Designing a minibinder against a Lactobacillus mannose transporter subunit

The chemical problem at this site is how to cover exposed hydrophobic side chains while also accommodating the polar and charged groups among them. The target is the PTS mannose transporter subunit IIAB from Lactobacillus, possibly just one domain of it, and the binder is a helical protein of 94 residues. All structures and binding effects described here come from computation, not from measurement.

Target sequence: MAIKIVVATHGNFGKEIINSASMLVGDISKITSLSLMPGMSFEDFVNEARDSLNKNKDEQILCFVDLFGGTPSNTMTALTKEFQMNVITGLNLPMLIDAYLKIQSGETNLAKLTAEEHKTGQDSVVITNEKLEENNKNV

Starting binder: MRRRESEARARELFEAIREAKNPGEIFLYMILLRDVLPDSGEEFYEEFLDLIDEILESDIADTEESRSAFRYMRRELERELEEFRRRRRRRRRR

Here is the predicted structure of the unmutated complex.
């Protein structure tokens, strides 16, 4: 019961963050990205997403989306009723990379992976000026 | 027992939708409410459709993205209500 990654975003953000991640962990351009393009209706995006997810119907899906409450988020969340899928908002590079590496290493527990990436995404955001200040104080 | 449980759950979700102010949160509750309606009864479909119309007319539906999500839910519920009524007519033919 493998886990597959799907990314769904406004515009080409998902496609480009996958390209960026490939610089760090090797070519992962085959990861599915769904782009809400200008002029697409909500129903258009739902239909495109469903068609794409049907290719992984017998697999578990960890889906990253950009903005909570946006069309990618709402679409993919509604589709969790039809697929074995968890959805995380606030996609960033650390969560994508960490998820990929854990899946590559054999992770098959979707709930566990989801919780870990929810935490990774948050913990990866630091204010480096504050880190410098802390280190200078010899804490 | 399942029906009474579903009806109670539906009422809780209606209240959550009425109290929520964030369109993203409202849509999540709408997804949950839709899931329990087949076991709850026809009047719950009609109440849900009325509530969506109320939200679409309110300040809560403040972006085109939120309005389009609510209109999508409304269309899906209309289809489901029609299917619910068709099944009920078949059961009543005896």
């Amino acid at each position: 019961m493998a886990i597959k990654i799907v990314v769904a975003t406004h515009g080409n953000f998902g496609k480009e963050i996958i390209n960026s991640a490939s610089m760090l962990v090797g070519d992962i351009s085959k990861i599915t990205s769904l782009s809400l393009m200008p002029g697409m209706s909500f129903e258009d995006f739902v239909n495109e997403a469903r068609d794409s997810l049907n290719k992984n119907k017998d697999e578990q899906i960890l889906c990253f989306v950009d903005l909570f409450g946006g069309t990618p988020s709402n679409t993919m969340t509604a589709l969790t009723k039809e697929f074995q899928m968890n959805v995380i908002t606030g996609l960033n590079l650390p969560m994508l990379i960490d998820a990929y590496l854990k899946i590559q290493s054999g992770e098959t527990n979707l709930a566990k992976l989801t919780a870990e990436e929810h935490k990774t995404g948050q913990d990866s955001v630091v204010i480096t000026n504050e880190k410098l200040e802390e280190n200078n104080k010899n804490v | 027992m399942r029906r009474r449980e579903s009806e109670a759950r539906a009422r809780e979700l209606f209240e959550a939708i009425r109290e929520a102010k964030n369109p993203g949160e409202i849509f999540l509750y709408m997804i949950l409410l839709r899931d329990v309606l087949p076991d709850s009864g026809e009047e719950f479909y009609e109440e849900f459709l009325d509530l969506i119309d109320e939200i679409l007319e309110s300040d809560i539906a403040d972006t085109e993205e939120s309005r389009s999500a609510f209109r999508y839910m409304r269309r899906e519920l209309e289809r489901e209500l029609e299917e619910f009524r068709r099944r009920r007519r078949r059961r009543r033919r005896r």

In the starting model, binder helix 2 lays Glu25 and Leu28 against the target's loop residue Phe68, with Leu28 also reaching target Thr77. Binder Phe27, Ile31 and Asp35 meet a helical surface that includes target Phe42, Asn74, Thr77, Ala78 and Lys81. From helix 4, binder Glu65 reaches target His10 and Thr71, Ala69 and Tyr72 rest on target Phe42, and Arg75 and Arg79 pair with target Glu43. Every replacement below is in the binder, and each variant is built on and compared with the running best, initially this design.

Glu25→Arg/Phe27→Met/Tyr72→Thr is predicted to impair binding severely. Glu25 lay against target Phe68, Phe27 against target Phe42 and Asn74, and Tyr72 against target Phe42 and Val46. The variant has no reliable placement on the target. Stripping aromatic rings from a hydrophobic patch is a plausible cause, though the charge reversal could also contribute.

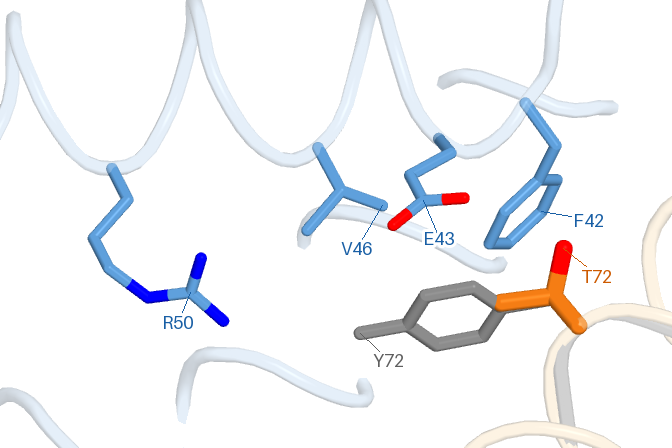
Tyr72→Thr is overlaid on the earlier pose near target Phe42, Glu43, Val46 and Arg50, with the old side chain gray, the new one orange and target residues blue. Throughout, dashed lines are the polar contacts of just the one model drawn; the text follows the consensus of the predictions, so the two can differ.

With Ser68→Leu/Ala69→Met/Arg79→His, predicted binding falls sharply. Binder Ser68 grazed target Phe42, Ala69 packed against it, and Arg79 formed a salt bridge with target Glu43. The model now finds no dependable pose. Larger side chains may crowd the phenylalanine, and histidine, mostly uncharged at neutral pH, is a poor substitute for arginine.

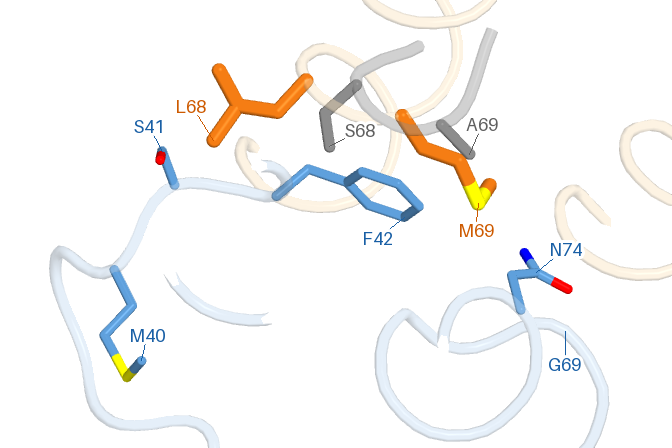
Ala69→Met and Ser68→Leu are shown with target Met40, Ser41, Phe42, Gly69 and Asn74.

Phe27→Ile/Ile31→Glu/Asp35→Leu is also predicted to impair binding greatly. Ile31 sat on target Thr77, Ala78 and Lys81, while Asp35 paired with that lysine's charge. No convincing complex remains. Besides removing the Phe27 ring, the variant puts a charge where there was nonpolar packing and a hydrocarbon where there was a salt bridge, and any of these could be costly.

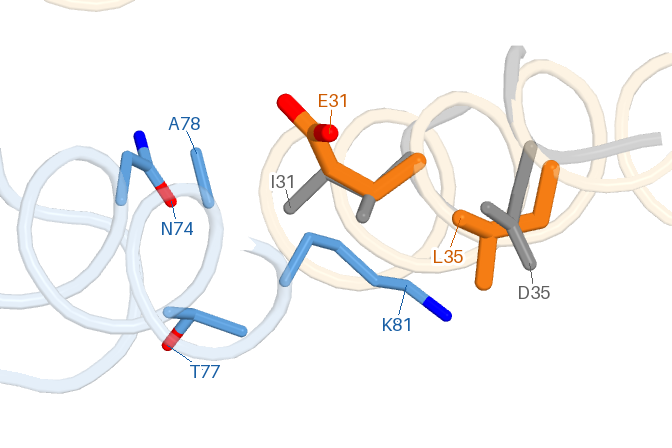
Ile31→Glu and Asp35→Leu are overlaid on the earlier pose beside target Asn74, Thr77, Ala78 and Lys81.

Ala20→Asn leaves predicted binding essentially unchanged. Neither side chain makes a lasting target contact from this binder loop, so the added amide has no evident partner. The starting design remains the running best.

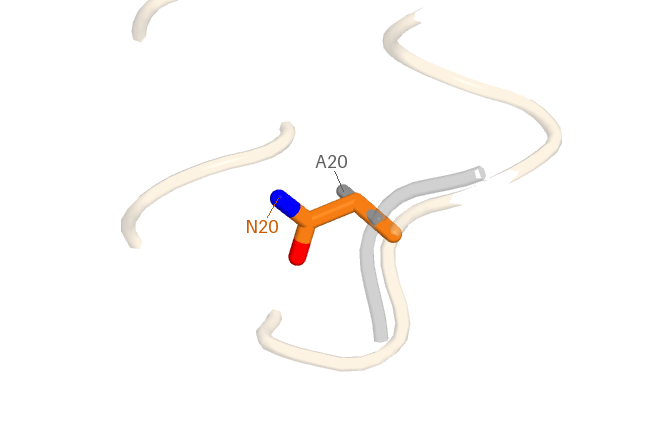
Ala20→Asn is shown, with no target residue near enough to draw.

Arg89→Gly likewise makes no appreciable difference to predicted binding and is not kept. The position lies far along helix 4 and has no stable contact with the target before or after.

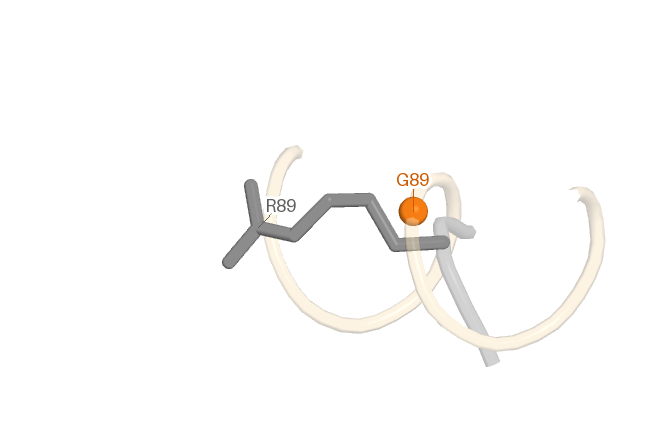
Arg89→Gly is shown without target residues, as none lies close by.

For Ile31→Val, binding is predicted to stay about level. The shorter side chain keeps target Lys81 but loses Thr77 and Ala78, while binder Glu65 gains a hydrogen bond to target Thr71. The loss and gain may offset each other, and isoleucine stays.

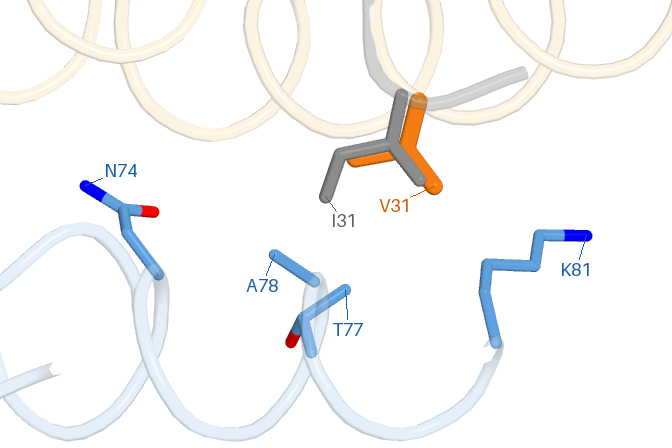
Ile31→Val appears beside target Asn74, Thr77, Ala78 and Lys81.

Gly24→Asn/Ile31→Tyr/Leu32→Asp is predicted to impair binding heavily. Binder Gly24 just brushed target Phe68 and Gly69, and Leu32 brushed target Lys81. The variant cannot be placed with confidence. Asparagine may not fit so near the target loop, and tyrosine may be too bulky for the space Ile31 occupied, but their effects cannot be separated from that of the aspartate.

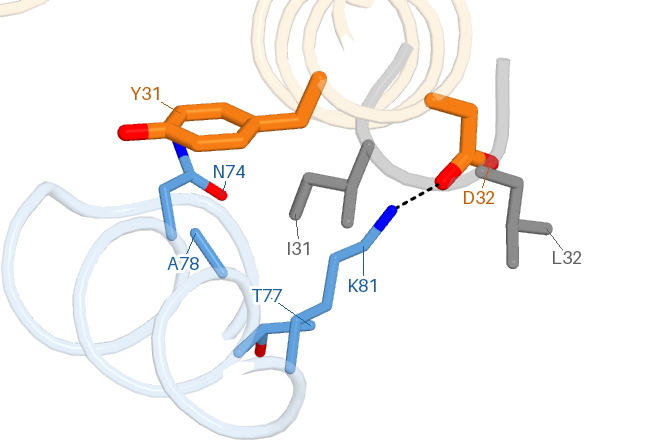
Ile31→Tyr and Leu32→Asp are drawn with target Asn74, Thr77, Ala78 and Lys81.

Leu28→Val/Leu51→Ile/Tyr72→Trp is predicted to improve binding. Trp72 keeps the tyrosine's contacts with target Phe42 and Val46 and extends to Glu43 and Ala78. Val28 still meets target Phe68 but gives up Thr77, position 51 stays off the interface, and binder Glu65 gains a hydrogen bond to target Thr71. The broader indole ring is an attractive explanation, since it can cover more nonpolar surface, but it is not tested alone. All three replacements enter the running best.

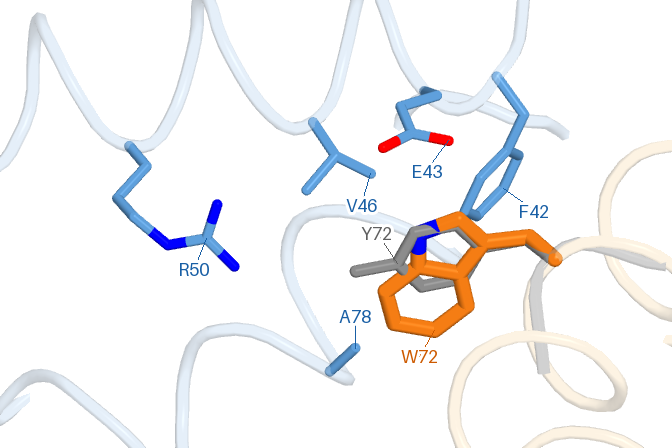
Tyr72→Trp is shown among target Phe42, Glu43, Val46, Arg50 and Ala78.

Asn22→Ser has little effect on predicted binding. Both side chains only skim target Phe68 from a binder loop. A hydrogen bond appears between binder Ser68 and the backbone of target Phe42, without evident benefit, and the replacement is left behind.

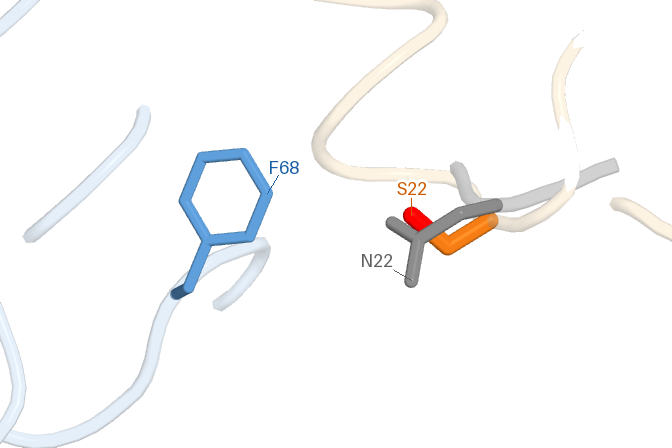
Asn22→Ser is pictured next to target Phe68.

Gly24→His/Glu25→Lys/Trp72→Gln brings a steep drop in predicted binding. Gly24 lay lightly against target Phe68, Gly69 and Asn74, Glu25 packed on target Phe68, and Trp72 covered the patch around target Phe42. No trustworthy pose survives. As in the first variant, a positive charge at 25 accompanies loss of the ring at 72, so those effects remain entangled, and histidine may add crowding.

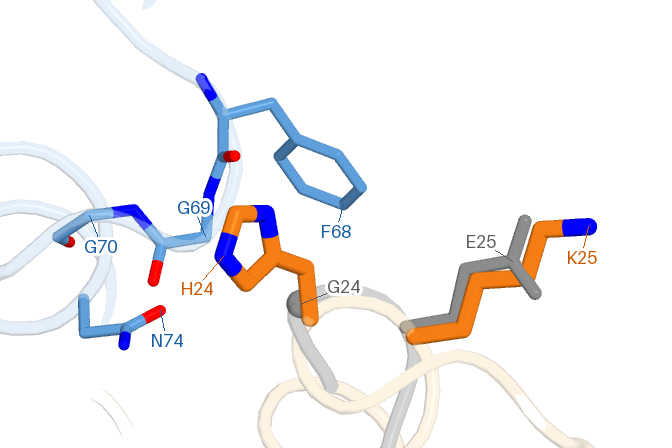
Gly24→His and Glu25→Lys are overlaid on the earlier pose near target Phe68, Gly69, Gly70 and Asn74.

After Glu46→Leu, predicted binding is much the same. This position in binder helix 3 makes no persistent target contact with either residue, so the extra hydrophobic surface has nothing on the target to cover. It is not adopted.

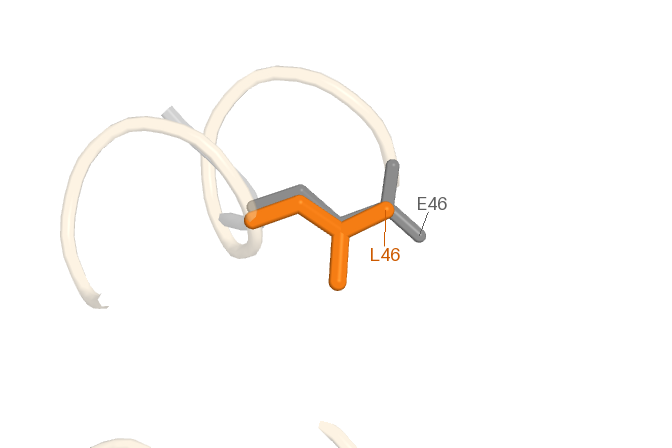
Glu46→Leu is shown, with the target too distant to include.

Asp35→Gln is predicted to impair binding by a large margin. Glutamine still packs against target Lys81, but a hydrogen bond takes the place of the salt bridge. Binder Ser68 also gains a hydrogen bond to the backbone of target Phe42, which does not rescue the variant. Because this is a lone replacement, it suggests that the lysine needs a negatively charged partner and that a neutral amide is not enough.

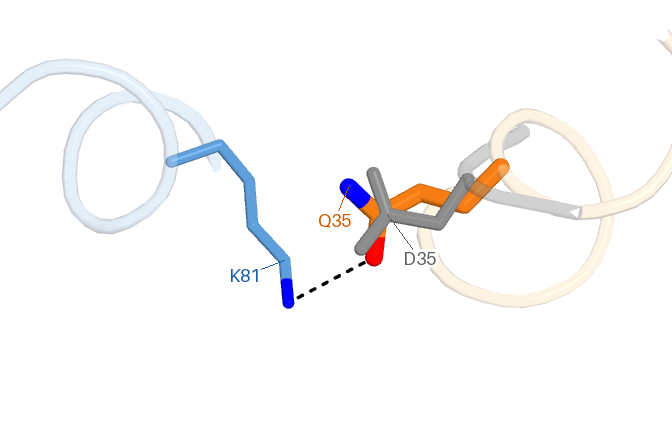
Asp35→Gln is drawn with target Lys81.

Phe27→Ser sharply reduces predicted binding. In the running best the ring packs against target Asn74, and with serine the model cannot settle on a pose. A small hydroxyl side chain probably leaves a gap and may also loosen the binder's own packing. The earlier methionine and isoleucine variants fit a need for the ring, although both carried other replacements.

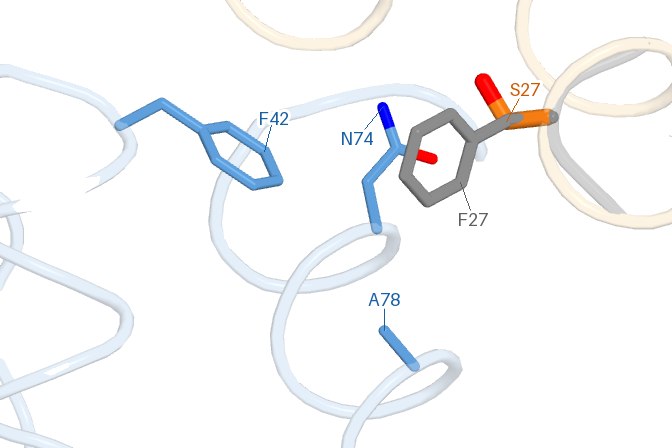
Phe27→Ser is overlaid on the earlier pose with target Phe42, Asn74 and Ala78.

Ile31→Val, now on the design carrying Val28, Ile51 and Trp72, is predicted to improve binding and joins the running best. Valine loses target Thr77 but this time holds Ala78 as well as Lys81. Since Trp72 also reaches target Ala78, the smaller residue may fit better beside it, though the contacts do not establish that. A replacement that is neutral in one background can be worth retesting when its neighbors change.

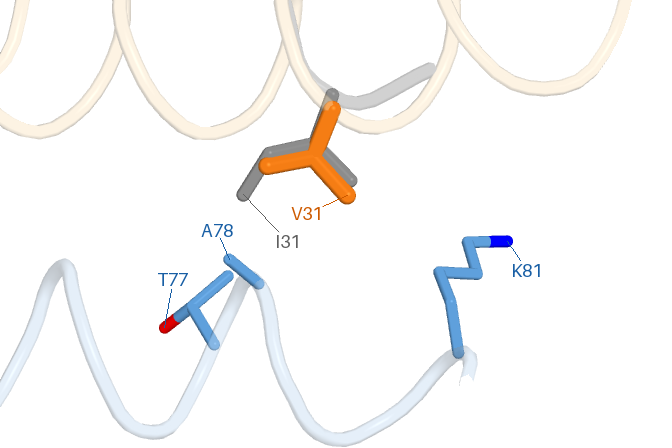
Ile31→Val is shown against target Thr77, Ala78 and Lys81.

Glu46→Leu/Asp59→Pro/Ser68→Gly neither improves nor impairs predicted binding noticeably. Binder positions 46 and 59 remain out of steady contact, and glycine grazes target Phe42 as serine did. None of the three is carried forward from this variant.

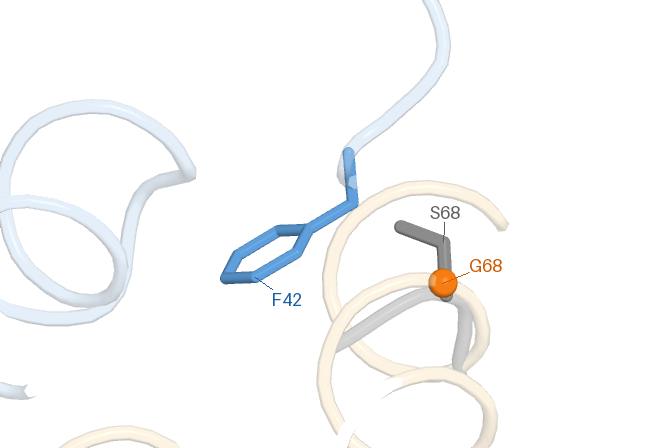
Ser68→Gly appears beside target Phe42.

Glu65→Lys/Ser68→Lys/Ala69→Leu is predicted to impair binding drastically. Glu65 hydrogen-bonded to target His10 and to the side chain and backbone of Thr71, and packed against Gly70. Binder Ser68 skimmed target Phe42, and Ala69 sat against target Phe42 and Asn74. The variant has no credible pose. Lysine cannot accept hydrogen bonds as a carboxylate does, and enlarging positions 68 and 69 again may hold helix 4 off the surface.

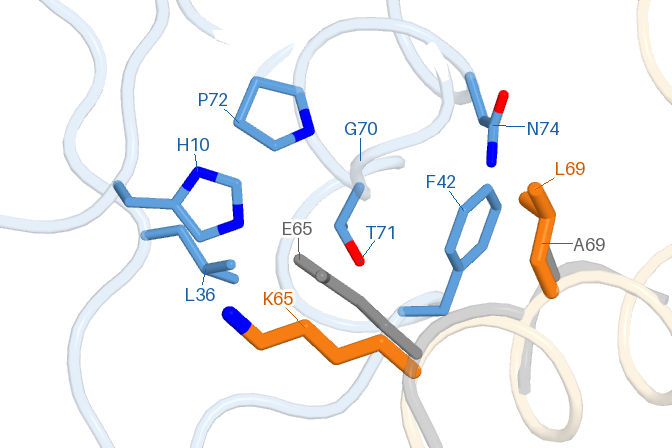
Glu65→Lys and Ala69→Leu are overlaid on the earlier pose with target His10, Leu36, Phe42, Gly70, Thr71, Pro72 and Asn74.

With Ser6→Ala/Leu32→Glu/Ser68→Gly, binding is predicted to improve, and all three pass into the running best. The contacts offer little explanation: position 6 stays off the interface, Glu32 loses the leucine's faint touch on target Lys81, and binder Gly68 still only grazes target Phe42. Alanine may stabilize helix 1, or glutamate may attract the lysine from a distance. The glycine brought no gain in its earlier combination, and no single replacement can be credited.

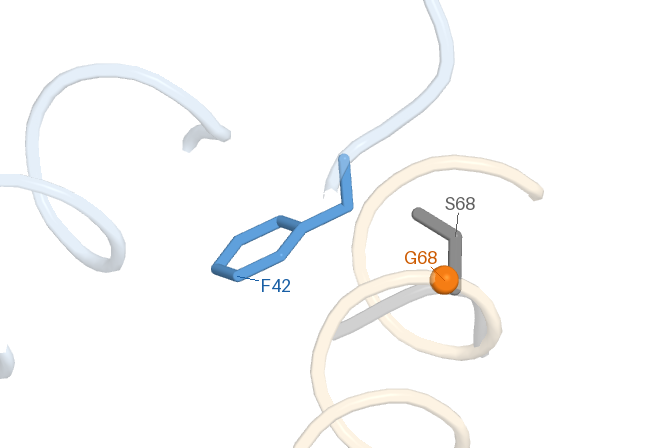
Ser68→Gly is drawn with target Phe42.

Arg75→Lys holds predicted binding roughly steady. Lysine preserves the salt bridge with target Glu43, suggesting that either positive side chain can serve here. Arginine is retained.

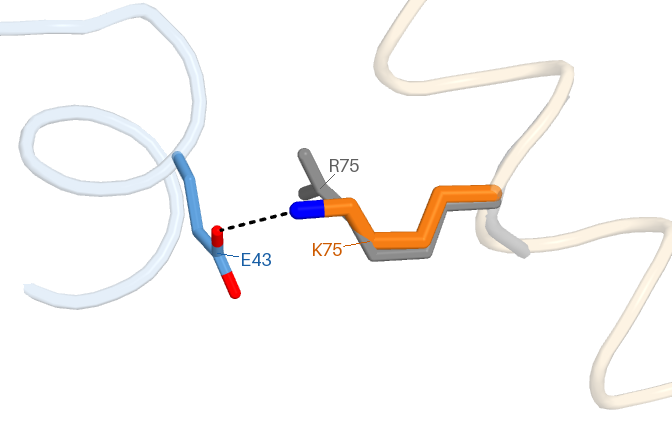
Arg75→Lys is shown with target Glu43.

Arg4→Glu/Ser40→Thr/Asp59→Pro produces no clear change in predicted binding and is set aside. These positions, in binder helix 1 and the loops, have no sustained target contacts in either form.

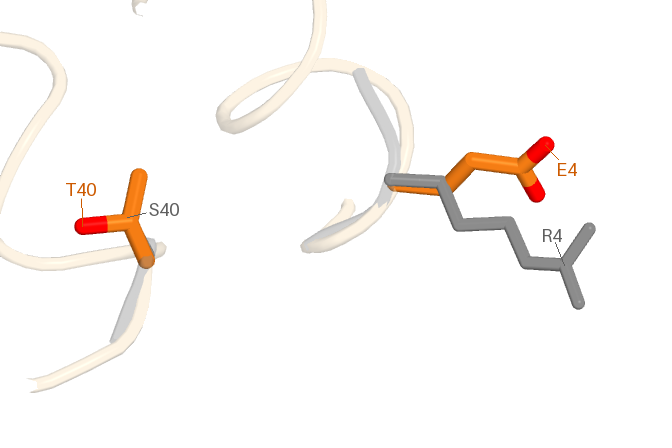
Arg4→Glu and Ser40→Thr are shown, with no target residue close enough to appear.

The best design overall carries Ser6→Ala/Leu28→Val/Ile31→Val/Leu32→Glu/Leu51→Ile/Ser68→Gly/Tyr72→Trp. It is predicted to bind far better than the start, and its interface is modelled with confidence.

Final binder: MRRREAEARARELFEAIREAKNPGEIFVYMVELRDVLPDSGEEFYEEFLDIIDEILESDIADTEESRGAFRWMRRELERELEEFRRRRRRRRRR

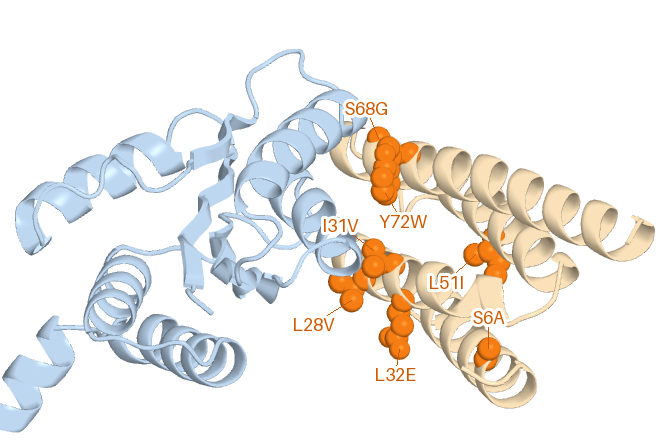
The final complex has the target in pale blue, the binder in pale orange and the side chains that differ from the start as orange spheres.

For this target, the predictions favor aromatic packing flanked by well-matched charges, presented from binder helices 2 and 4. They support phenylalanine at binder position 27, against target Asn74 and Ala78, and a large ring at 72, where tryptophan spans target Phe42, Glu43, Val46 and Ala78. Compact residues suit the surrounding positions: valine at 31 against target Ala78 and Lys81, valine at 28 beside Glu25 on target Phe68, and glycine at 24, glycine or serine at 68 and alanine at 69. Among the charges, they favor aspartate at binder position 35 for target Lys81, glutamate at 65 for target His10 and Thr71, and arginine or lysine at 75 for target Glu43.

The clearest things to avoid, each predicted from a single replacement, are neutralizing binder Asp35 and shrinking Phe27 to a small polar residue. Losing the ring at 72, reversing the charge at 25 or 65, and adding bulk at 24, 31, 68 or 69 also look unfavorable in the predictions, though that evidence comes only from combined replacements.